# Antibody Fv variants against OsmC

The target is osmotically inducible protein OsmC from Eubacteriales.

Target sequence: MNSNLTVTADLINDKVRFSGTSRDNHEVIIDSIDGDGYTPLEIFLMSLATCSGMTLALLLRRMNKEVAELKVVASGERRTTPPSYFKSIHLIFELTSKDLQASEIEETIKLMEESMCPVWNMVKNNVDISSEYRITNSSL

Starting Fv, with each chain numbered sequentially: VH: EVQLVQSGAEVKKPGSSVKVSCKASGYTSGFIVDHWVRQAPGQGLEWIGEIVPRFDLTKYNQKFKDRATLTVDKSTSTAYMELSSLRSEDTAVYYCARMIIVTPETAEIVWGQGTLVTVSS VL: DIQMTQSPSSVSASVGDRVTITCKASQSVGNELAWYQQKPGKSPKLLIYKEFGLASGVPSRFSDSGSGTDFTLTISSLQPEDFATYFCQQDLKGTWTFGGGTKVEIK

Structure prediction before any mutation:
């Protein structure tokens, strides 16, 4: 399995609006904060949120734990001086499960940070990433 | 590369127990599940159970639930499968297999060389 | 328990032939299915884990198709090293069940 991924970004107006595409049928519109599309930094936050969410869901299912609902909220704080990249990002994992113990999700998140989430691992040495979780019991 | 080396062949009497070891060597990182599978002579593959070492979670095939015990010694990177109350139909090659999920998109399964357990009176 | 029914039980084929092996699950396993090759006296070797694709070092002549209950392993052009027994295996909810095997023999 591998390995090379390619995306194309095409400028589609006379300002800064881009159409981002990958493979034949995947498109997202990217624009400035004042435009009609996601900003590049929002796409980055979504990439981290979805990578960590997919990894969490995969691992919990391999452990035979119920994942009835999963929401990931990623919030980033930018530097106030250029380059104004995220200096920190906070992740909140909100789950509904009947059989997930706190120790299990804590250890799973630790494993995600250590090795299992590619996007997290790409950035963890440059951005302060913190996390928390909230488990709603779907029974009892 | 991960390699799994199992303990040597054993000859056992009915009613006794056997404990097969499976030592992992080489670099490992990711989510680990150690499986045990057996193969009777000329037969197909039969799953015994699994253990997730990091979480101390086990799951057994119902057929073996009352006789099989899976454990791991993390300090030596060695998994163990113990089968009690042996019968002649337990004669088989016993395999350990390590599933390693490295990323959401990649996984590997590595097998040990097998351990022949012969149960005869 | 999820039963895995594999067919045919054996096939006689020549080098260069296209070989198709089927596997049917008693209930849907989604994409939680793997294919293995086993030679006499050797441990099984993973060929394809459908959720993750072709295993490292496995030639591209091996491919799979299907989902849910019906799965197919295809060897597009059989090579001398491909004469072996092939197993499917489901991995739904962490339990493993194997098909009965398909022996691919030289004709």
């Amino acid at each position: 399995m591998n390995s090379n991924l390619t995306v194309t970004a095409d400028l589609i107006n006379d300002k800064v609006r881009f159409s981002g595409t990958s493979r034949d049928n995947h498109e997202v519109i990217i624009d400035s904060i004042d435009g009609d599309g996601y900003t590049p930094l929002e796409i980055f936050l979504m990439s981290l949120a979805t990578c960590s969410g997919m990894t969490l869901a995969l691992l919990l299912r391999r452990m035979n734990k119920e994942v009835a609902e999963l929401k990931v909220v990623a919030s980033g704080e930018r530097r106030t001086t250029p380059p104004s990249y995220f200096k920190s990002i906070h992740l909140i994992f909100e789950l509904t499960s009947k059989d997930l113990q706190a120790s299990e999700i804590e250890e799973t998140i630790k494993l995600m940070e250590e090795s299992m989430c590619p996007v997290w691992n790409m950035v963890k040495n440059n951005v302060d990433i913190s996390s928390e979780y909230r488990i709603t019991n779907s029974s009892l | 590369e991960v390699q799994l080396v199992q303990s040597g062949a054993e000859v056992k009497k009915p009613g006794s127990s056997v404990k097969v070891s499976c030592k992992a060597s080489g670099y490992t990182s990711g989510f680990i599940v150690d499986h045990w599978v057996r193969q009777a002579p000329g037969q197909g593959l039969e799953w015994i159970g699994e253990i997730v070492p990091r979480f101390d979670l086990t799951k057994y095939n119902q057929k073996f639930k009352d006789r099989a015990t899976l454990t791991v010694d993390k300090s030596t990177s060695t998994a163990y499968m113990e089968l009690s109350s042996l019968r002649s139909e337990d004669t088989a090659v016993y395999y350990c297999a390590r599933m390693i999920i490295v990323t959401p998109e990649t996984a590997e399964i590595v097998w040990g060389q097998g351990t022949l357990v012969t149960v005869s009176s | 328990d999820i039963q895995m029914t594999q067919s045919p039980s054996s096939v006689s084929a020549s080098v260069g032939d296209r070989v198709t092996i089927t596997c049917k699950a008693s209930q849907s396993v989604g994409n939680e299915l793997a294919w293995y090759q086993q030679k006499p006296g050797k441990s099984p070797k993973l060929l394809i884990y459908k959720e993750f694709g072709l295993a490292s070092g496995v030639p591209s002549r091996f491919s799979d198709s299907g989902s849910g209950t019906d799965f197919t392993l295809t060897i597009s052009s059989l090579q001398p090293e491909d004469f072996a027994t092939y197993f499917c295996q489901q991995d739904l909810k962490g339990t493993w069940t194997f098909g009965g095997g398909t022996k691919v023999e030289i004709k």

All structures and binding outcomes here are computed predictions, with no experiments behind them.

## Trial 1: heavy-chain Met99Tyr

Heavy-chain Met99, in CDR-H3, only grazes target Arg62. In silico, Met99Tyr should not appreciably alter affinity for the target. The tyrosine does rest against Arg62, but the added contact apparently brings no net benefit. The starting design remains the template, meaning the best design so far and the one each new trial is made from.

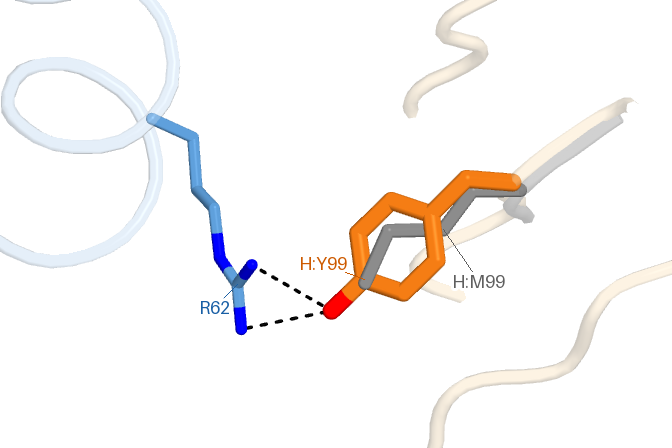
Heavy-chain Met99Tyr beside target Arg62, with the old side chain in gray, the new one in orange and the target residue in blue. Each close-up shows one of several predicted models, with close polar atoms joined by dashes; the text counts only contacts that most of the models share.

## Trial 2: heavy-chain Gly30Pro

Heavy-chain Gly30, in CDR-H1, makes only faint contact with target Leu111, Ser115 and Met116. Going by the prediction, Gly30Pro probably improves binding. Proline settles against Leu111 and Met116, plausibly covering these hydrophobic side chains while stiffening the loop.

Other contacts shift too. Heavy-chain Phe55 takes over from heavy-chain Phe31 on target Leu111, heavy-chain Glu50 hydrogen-bonds to target Asn64, and heavy-chain Met99 closes in on target Arg62. Gly30Pro joins the template.

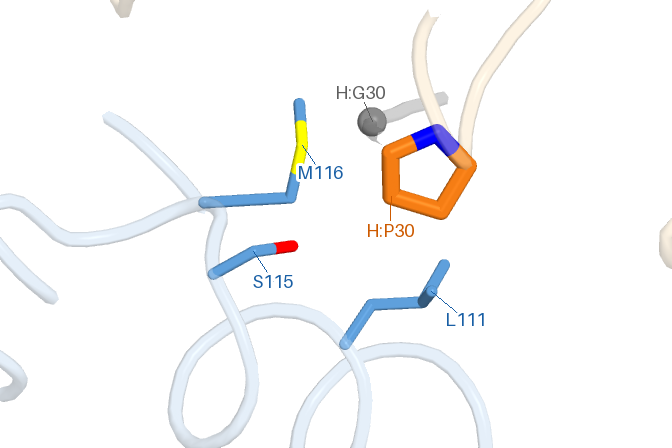
Heavy-chain Gly30Pro with target Leu111, Ser115 and Met116.

## Trial 3: light-chain Asp91Glu and Leu92Tyr

In CDR-L3, light-chain Asp91 forms a salt bridge with target Arg62, while its neighbour Leu92 has no lasting target contact. The thing to know about Asp91Glu with Leu92Tyr is that the pair leaves the predicted interaction about where it was.

Glu91 keeps the bridge, and Tyr92 finds no steady partner. Heavy-chain Lys59 gains contact with target Asn64, while light-chain Glu32 loses its bridge to Arg62, changes that may cancel out. Neither substitution is kept.

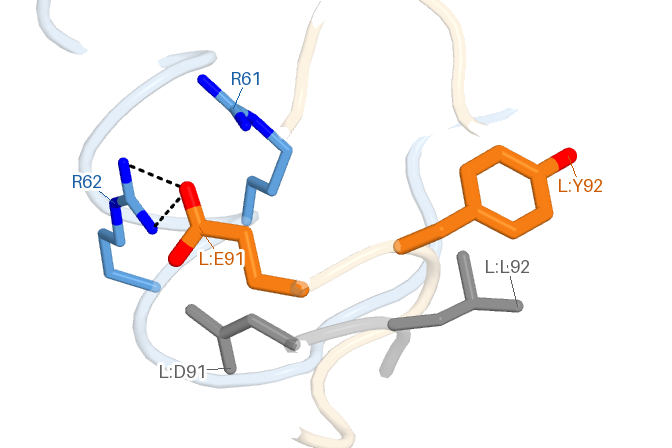
Light-chain Asp91Glu and Leu92Tyr with target Arg61 and Arg62.

## Trial 4: light-chain Asp91Glu

Here light-chain Asp91, the salt-bridge partner of target Arg62, changes on its own. In silico, Asp91Glu should leave affinity much the same. The longer acid still pairs with Arg62, although light-chain Glu32 loses its bridges to target Arg61 and Arg62. Either acid seems to serve at position 91, and the template keeps aspartate.

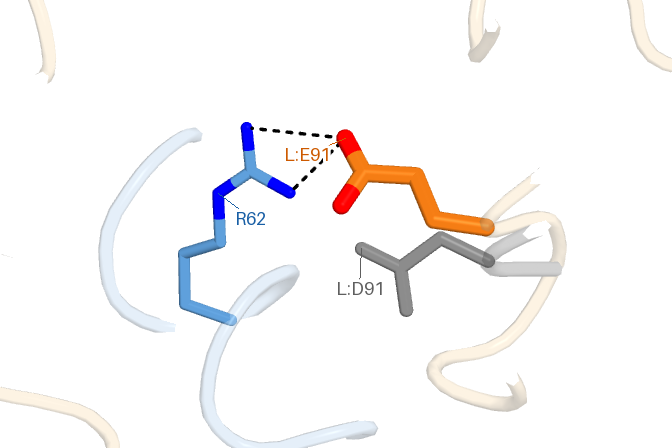
Light-chain Asp91Glu next to target Arg62.

## Trial 5: heavy-chain Pro104Tyr and light-chain Leu92Tyr

Heavy-chain Pro104, in CDR-H3, lies against target Thr55 and Pro118, whereas light-chain Leu92 has no stable contact. Together, Pro104Tyr and Leu92Tyr probably improve binding, as modelled.

Heavy-chain Tyr104 keeps Pro118 and trades Thr55 for target Cys51 and Met54, sulfur-containing helix residues that generally suit an aromatic ring. Light-chain Tyr92 still makes no steady contact. That points toward position 104, but this trial alone cannot divide the credit. Both substitutions enter the template.

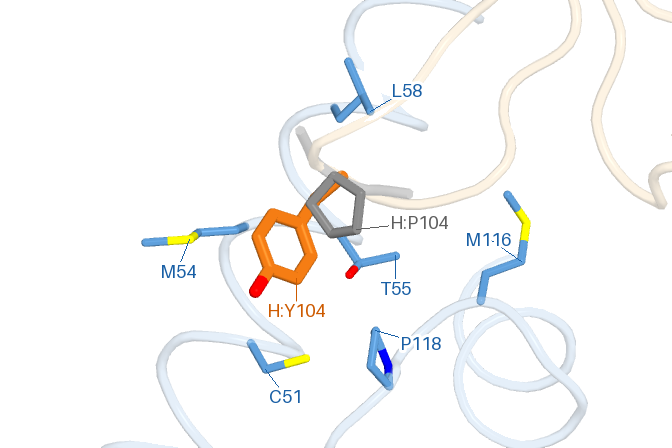
Heavy-chain Pro104Tyr among target Cys51, Met54, Thr55 and Pro118.

## Trial 6: heavy-chain Pro30Leu and Phe55Ser

Heavy-chain Pro30 touches target Leu111 and Met116, and heavy-chain Phe55, in CDR-H2, sits among target Met63, Glu104, Glu107, Thr108 and Leu111. The thing to know about Pro30Leu with Phe55Ser is that the combination is predicted to weaken the interaction severely.

The variant cannot be placed reliably on the target, so there are no new contacts to read. Replacing a well-surrounded ring with a small polar group could be costly, as could losing proline's rigidity, but the effects are not separated. The template is unchanged.

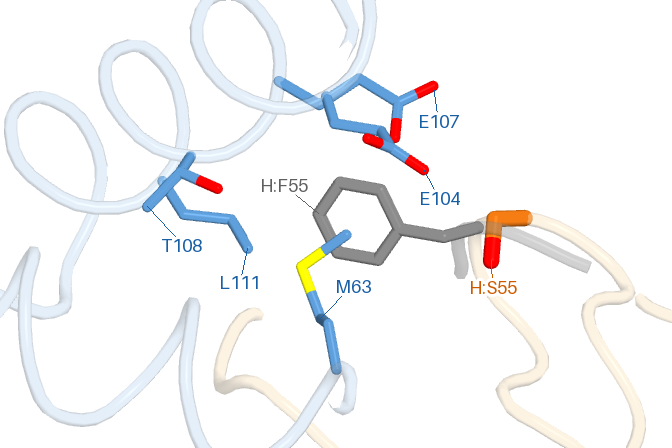
Heavy-chain Phe55Ser with target Met63, Glu104, Glu107, Thr108 and Leu111.

## Trial 7: heavy-chain Leu57Glu

Heavy-chain Leu57, in CDR-H2, leans on target Met63. In silico, Leu57Glu should lower affinity for the target. The glutamate forms a salt bridge with target Lys65, but it gives up Met63 and lies near the similarly charged target Glu104. Heavy-chain Phe55 also comes off target Leu111. The bridge likely cannot pay for the repulsion and the lost hydrophobic contact, so leucine stays.

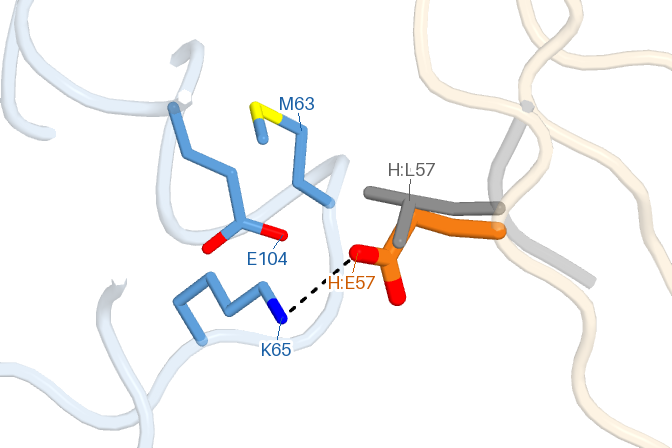
Heavy-chain Leu57Glu with target Met63, Lys65 and Glu104.

## Trial 8: light-chain Tyr49Gln and Gly94Tyr

Light-chain Tyr49, a framework residue, hydrogen-bonds to target Arg62, and light-chain Gly94, in CDR-L3, just brushes target Asn64. Tyr49Gln with Gly94Tyr probably impairs binding, according to the prediction.

Gln49 hardly reaches Arg62. Tyr94 lies against target Asn64 and Glu66, hydrogen-bonding to Glu66 and to the Asn64 backbone. The lost bond to Arg62 may outweigh these gains, or the loop may need glycine's flexibility. Neither substitution can be blamed individually, and both are dropped.

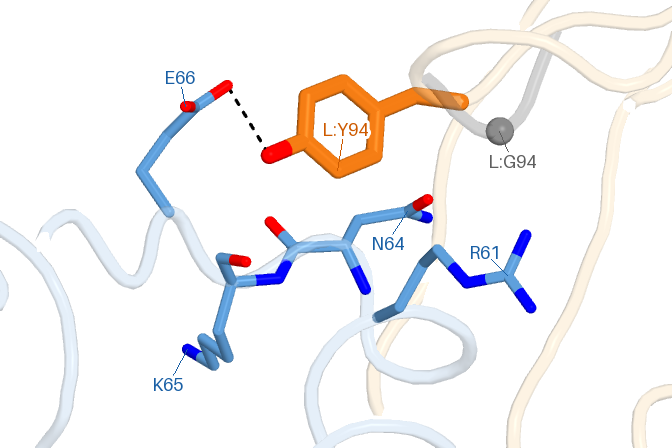
Light-chain Gly94Tyr near target Arg61, Asn64, Lys65 and Glu66.

## Trial 9: heavy-chain Tyr104Pro

Heavy-chain Tyr104, which covers target Cys51, Met54 and Pro118, returns to proline while light-chain Tyr92 stays in place. The thing to know about Tyr104Pro is that it weakens the modelled interaction. Proline falls back on target Thr55 and Pro118. This isolates position 104 and suggests that the gain in trial 5 comes from the tyrosine's reach toward Cys51 and Met54. The template retains Tyr104.

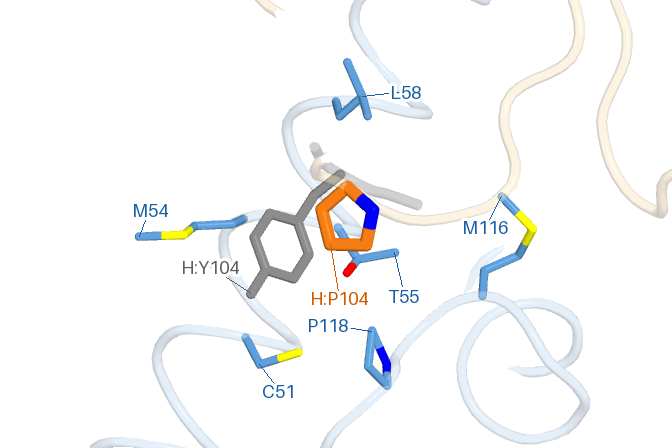
Heavy-chain Tyr104Pro with target Cys51, Met54, Thr55 and Pro118.

## Trial 10: heavy-chain Thr103Asp

Heavy-chain Thr103, in CDR-H3, rests on target Pro118. In silico, Thr103Asp should raise affinity for the target. Aspartate touches the same proline and gains no new partner, so the contacts do not explain the result. An effect on loop shape or longer-range electrostatics is only a guess. Thr103Asp is carried into the template.

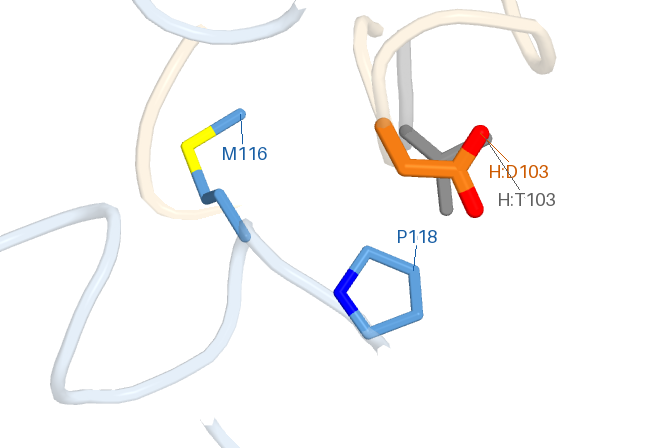
Heavy-chain Thr103Asp beside target Met116 and Pro118.

## Trial 11: heavy-chain Val102Leu and Tyr104Pro

In CDR-H3, heavy-chain Val102 skims target Met116, and heavy-chain Tyr104 contacts target Cys51, Met54 and Pro118. As computed, Val102Leu with Tyr104Pro probably impairs binding.

Leu102 makes only glancing contact with target Ser115 and Met116. Pro104 touches target Met54, Thr55 and Pro118 but misses Cys51. The outcome resembles that of Tyr104Pro alone, so the larger leucine apparently does not make up for the missing ring. The template stands.

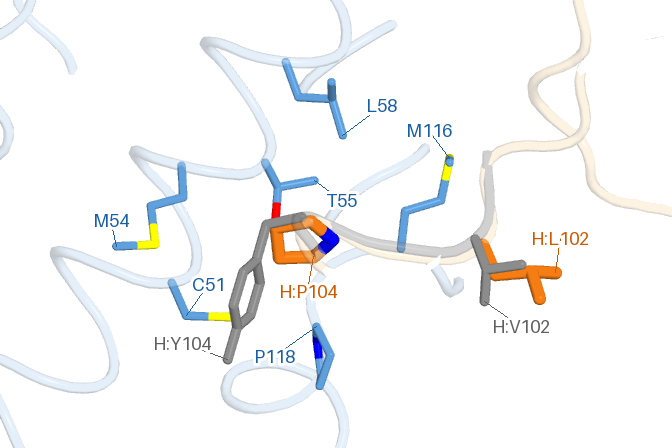
Heavy-chain Val102Leu and Tyr104Pro with target Cys51, Met54, Thr55, Met116 and Pro118.

## Trial 12: heavy-chain Pro30Gly and Tyr104Pro

Two heavy-chain positions revert to their starting residues: Pro30, which sits on target Leu111 and Met116, and Tyr104, which sits on target Cys51, Met54 and Pro118. The thing to know about Pro30Gly with Tyr104Pro is that the pair greatly weakens the predicted interaction.

Gly30 retains only a trace of contact with Met116, Pro104 retreats to target Thr55 and Pro118, and heavy-chain Phe55 loses Leu111. The drop exceeds that in trial 9, which fits a separate contribution from each position. Neither reversion is kept.

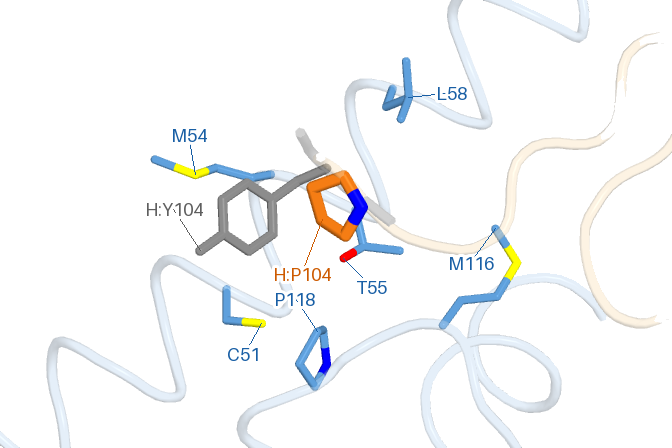
Heavy-chain Tyr104Pro alongside target Cys51, Met54, Thr55, Met116 and Pro118.

## Trial 13: heavy-chain Phe31Leu

Heavy-chain Phe31, in CDR-H1, nestles between Leu59, Arg62 and Met63 on a target helix and Met116 on a target loop. In silico, Phe31Leu should lower affinity sharply.

Leucine holds on to Met116 alone. Further out, heavy-chain Glu50 loses its hydrogen bond to target Asn64, heavy-chain Phe55 leaves target Glu104, and light-chain Phe52 leaves target Leu58. Being hydrophobic seems insufficient here, as the site likely needs a broad ring to span helix and loop. Phe31 stays.

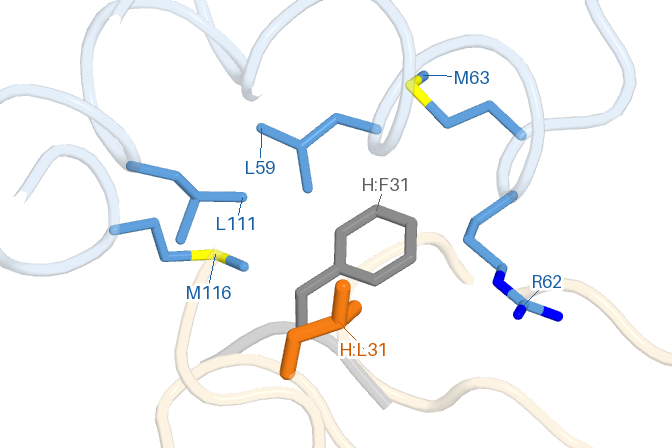
Heavy-chain Phe31Leu among target Leu59, Arg62, Met63, Leu111 and Met116.

## Trial 14: heavy-chain Met99Lys and Tyr104Pro

Heavy-chain Met99 lies along target Arg62, and heavy-chain Tyr104 meets target Cys51, Met54 and Pro118. The prediction is that Met99Lys with Tyr104Pro probably impairs binding badly.

Lys99 still touches Arg62 but puts one positive charge beside another, while Pro104 contacts only target Met54 and Thr55. Tyr104Pro alone costs less on the earlier template, so repulsion plausibly adds to the damage, though Met99Lys is not tested by itself. The template takes neither substitution.

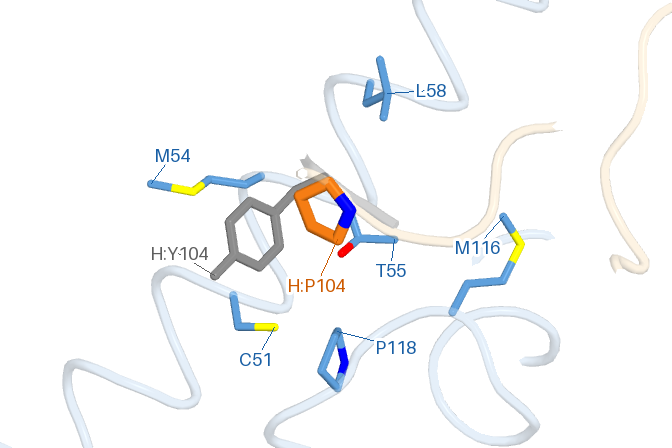
Heavy-chain Tyr104Pro shown with target Cys51, Met54, Thr55, Leu58 and Pro118.

## Trial 15: heavy-chain Leu57Lys

Heavy-chain Leu57, in contact with target Met63, now takes a positive charge. The thing to know about Leu57Lys is that it is expected to weaken the interaction with the target.

Lysine lies against target Glu104 and forms a salt bridge with it, but loses Met63 and approaches target Lys65. Light-chain Glu32 gains packing against target Arg61, and light-chain Gly94 gains a backbone hydrogen bond to target Asn64. The picture mirrors trial 7: either charge finds a partner, meets a like charge and abandons Met63. That is likely why neutral leucine fares better, and it remains in the template.

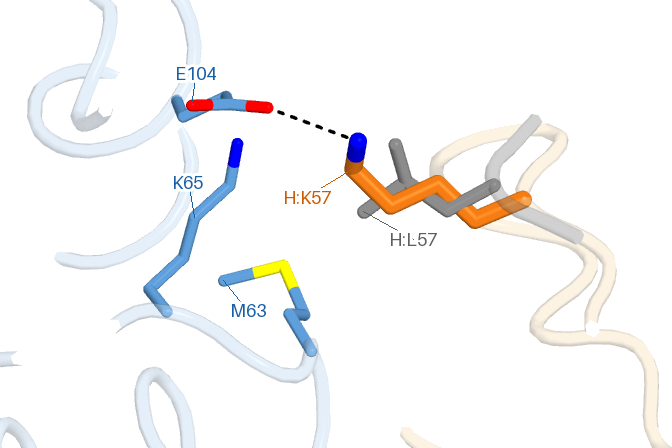
Heavy-chain Leu57Lys with target Met63, Lys65 and Glu104.

## Trial 16: heavy-chain Phe55Ile

Heavy-chain Phe55 reaches from target Met63 across to target Glu104, Glu107 and Leu111. In silico, Phe55Ile should lower affinity for the target. Isoleucine keeps only Met63, presumably because its shorter, branched side chain cannot bridge the two helices as the flat ring does. The template keeps phenylalanine.

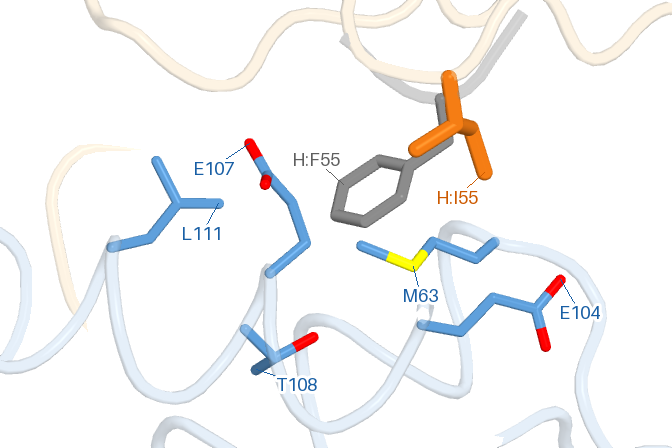
Heavy-chain Phe55Ile with target Met63, Glu104, Glu107, Thr108 and Leu111.

## The best design and what the predictions favor

The best design carries heavy-chain Gly30Pro, Thr103Asp and Pro104Tyr, plus light-chain Leu92Tyr. It is predicted to bind far better than the start, with a confidently modelled interface.

Final Fv: VH: EVQLVQSGAEVKKPGSSVKVSCKASGYTSPFIVDHWVRQAPGQGLEWIGEIVPRFDLTKYNQKFKDRATLTVDKSTSTAYMELSSLRSEDTAVYYCARMIIVDYETAEIVWGQGTLVTVSS VL: DIQMTQSPSSVSASVGDRVTITCKASQSVGNELAWYQQKPGKSPKLLIYKEFGLASGVPSRFSDSGSGTDFTLTISSLQPEDFATYFCQQDYKGTWTFGGGTKVEIK

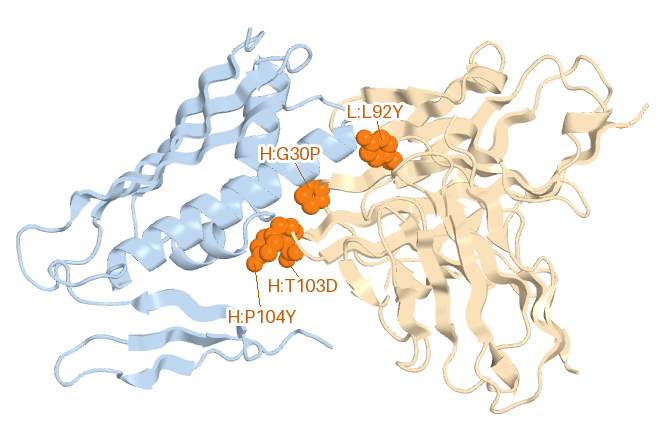
The whole final complex, with the target in pale blue, the binder in pale orange and the side chains that differ from the start as orange spheres.

Above all, the predictions favor aromatic rings at three heavy-chain positions. Phe31 spans target Leu59, Arg62, Met63 and Met116, Phe55 links target Met63 to the helix bearing Leu111, and Tyr104 covers target Cys51, Met54 and Pro118. They also favor proline at heavy-chain 30, over target Leu111 and Met116, and a neutral hydrophobic residue at heavy-chain 57, against Met63. Aspartate is preferred to threonine at heavy-chain 103, for unclear reasons.

Target Arg61 and Arg62 appear to want acids and hydrogen-bond partners, supplied by light-chain Glu32, Tyr49, Glu51 and Asp91. Glutamate does about as well at light-chain 91, as does tyrosine in place of heavy-chain Met99, while light-chain Tyr92 shows no benefit of its own.

The predictions argue against replacing any of the three rings with something smaller, or putting either charge at heavy-chain 57, even when it gains a salt bridge. On the less direct evidence of paired substitutions, also avoid placing a positive charge beside target Arg62 or giving up its hydrogen bond with light-chain Tyr49.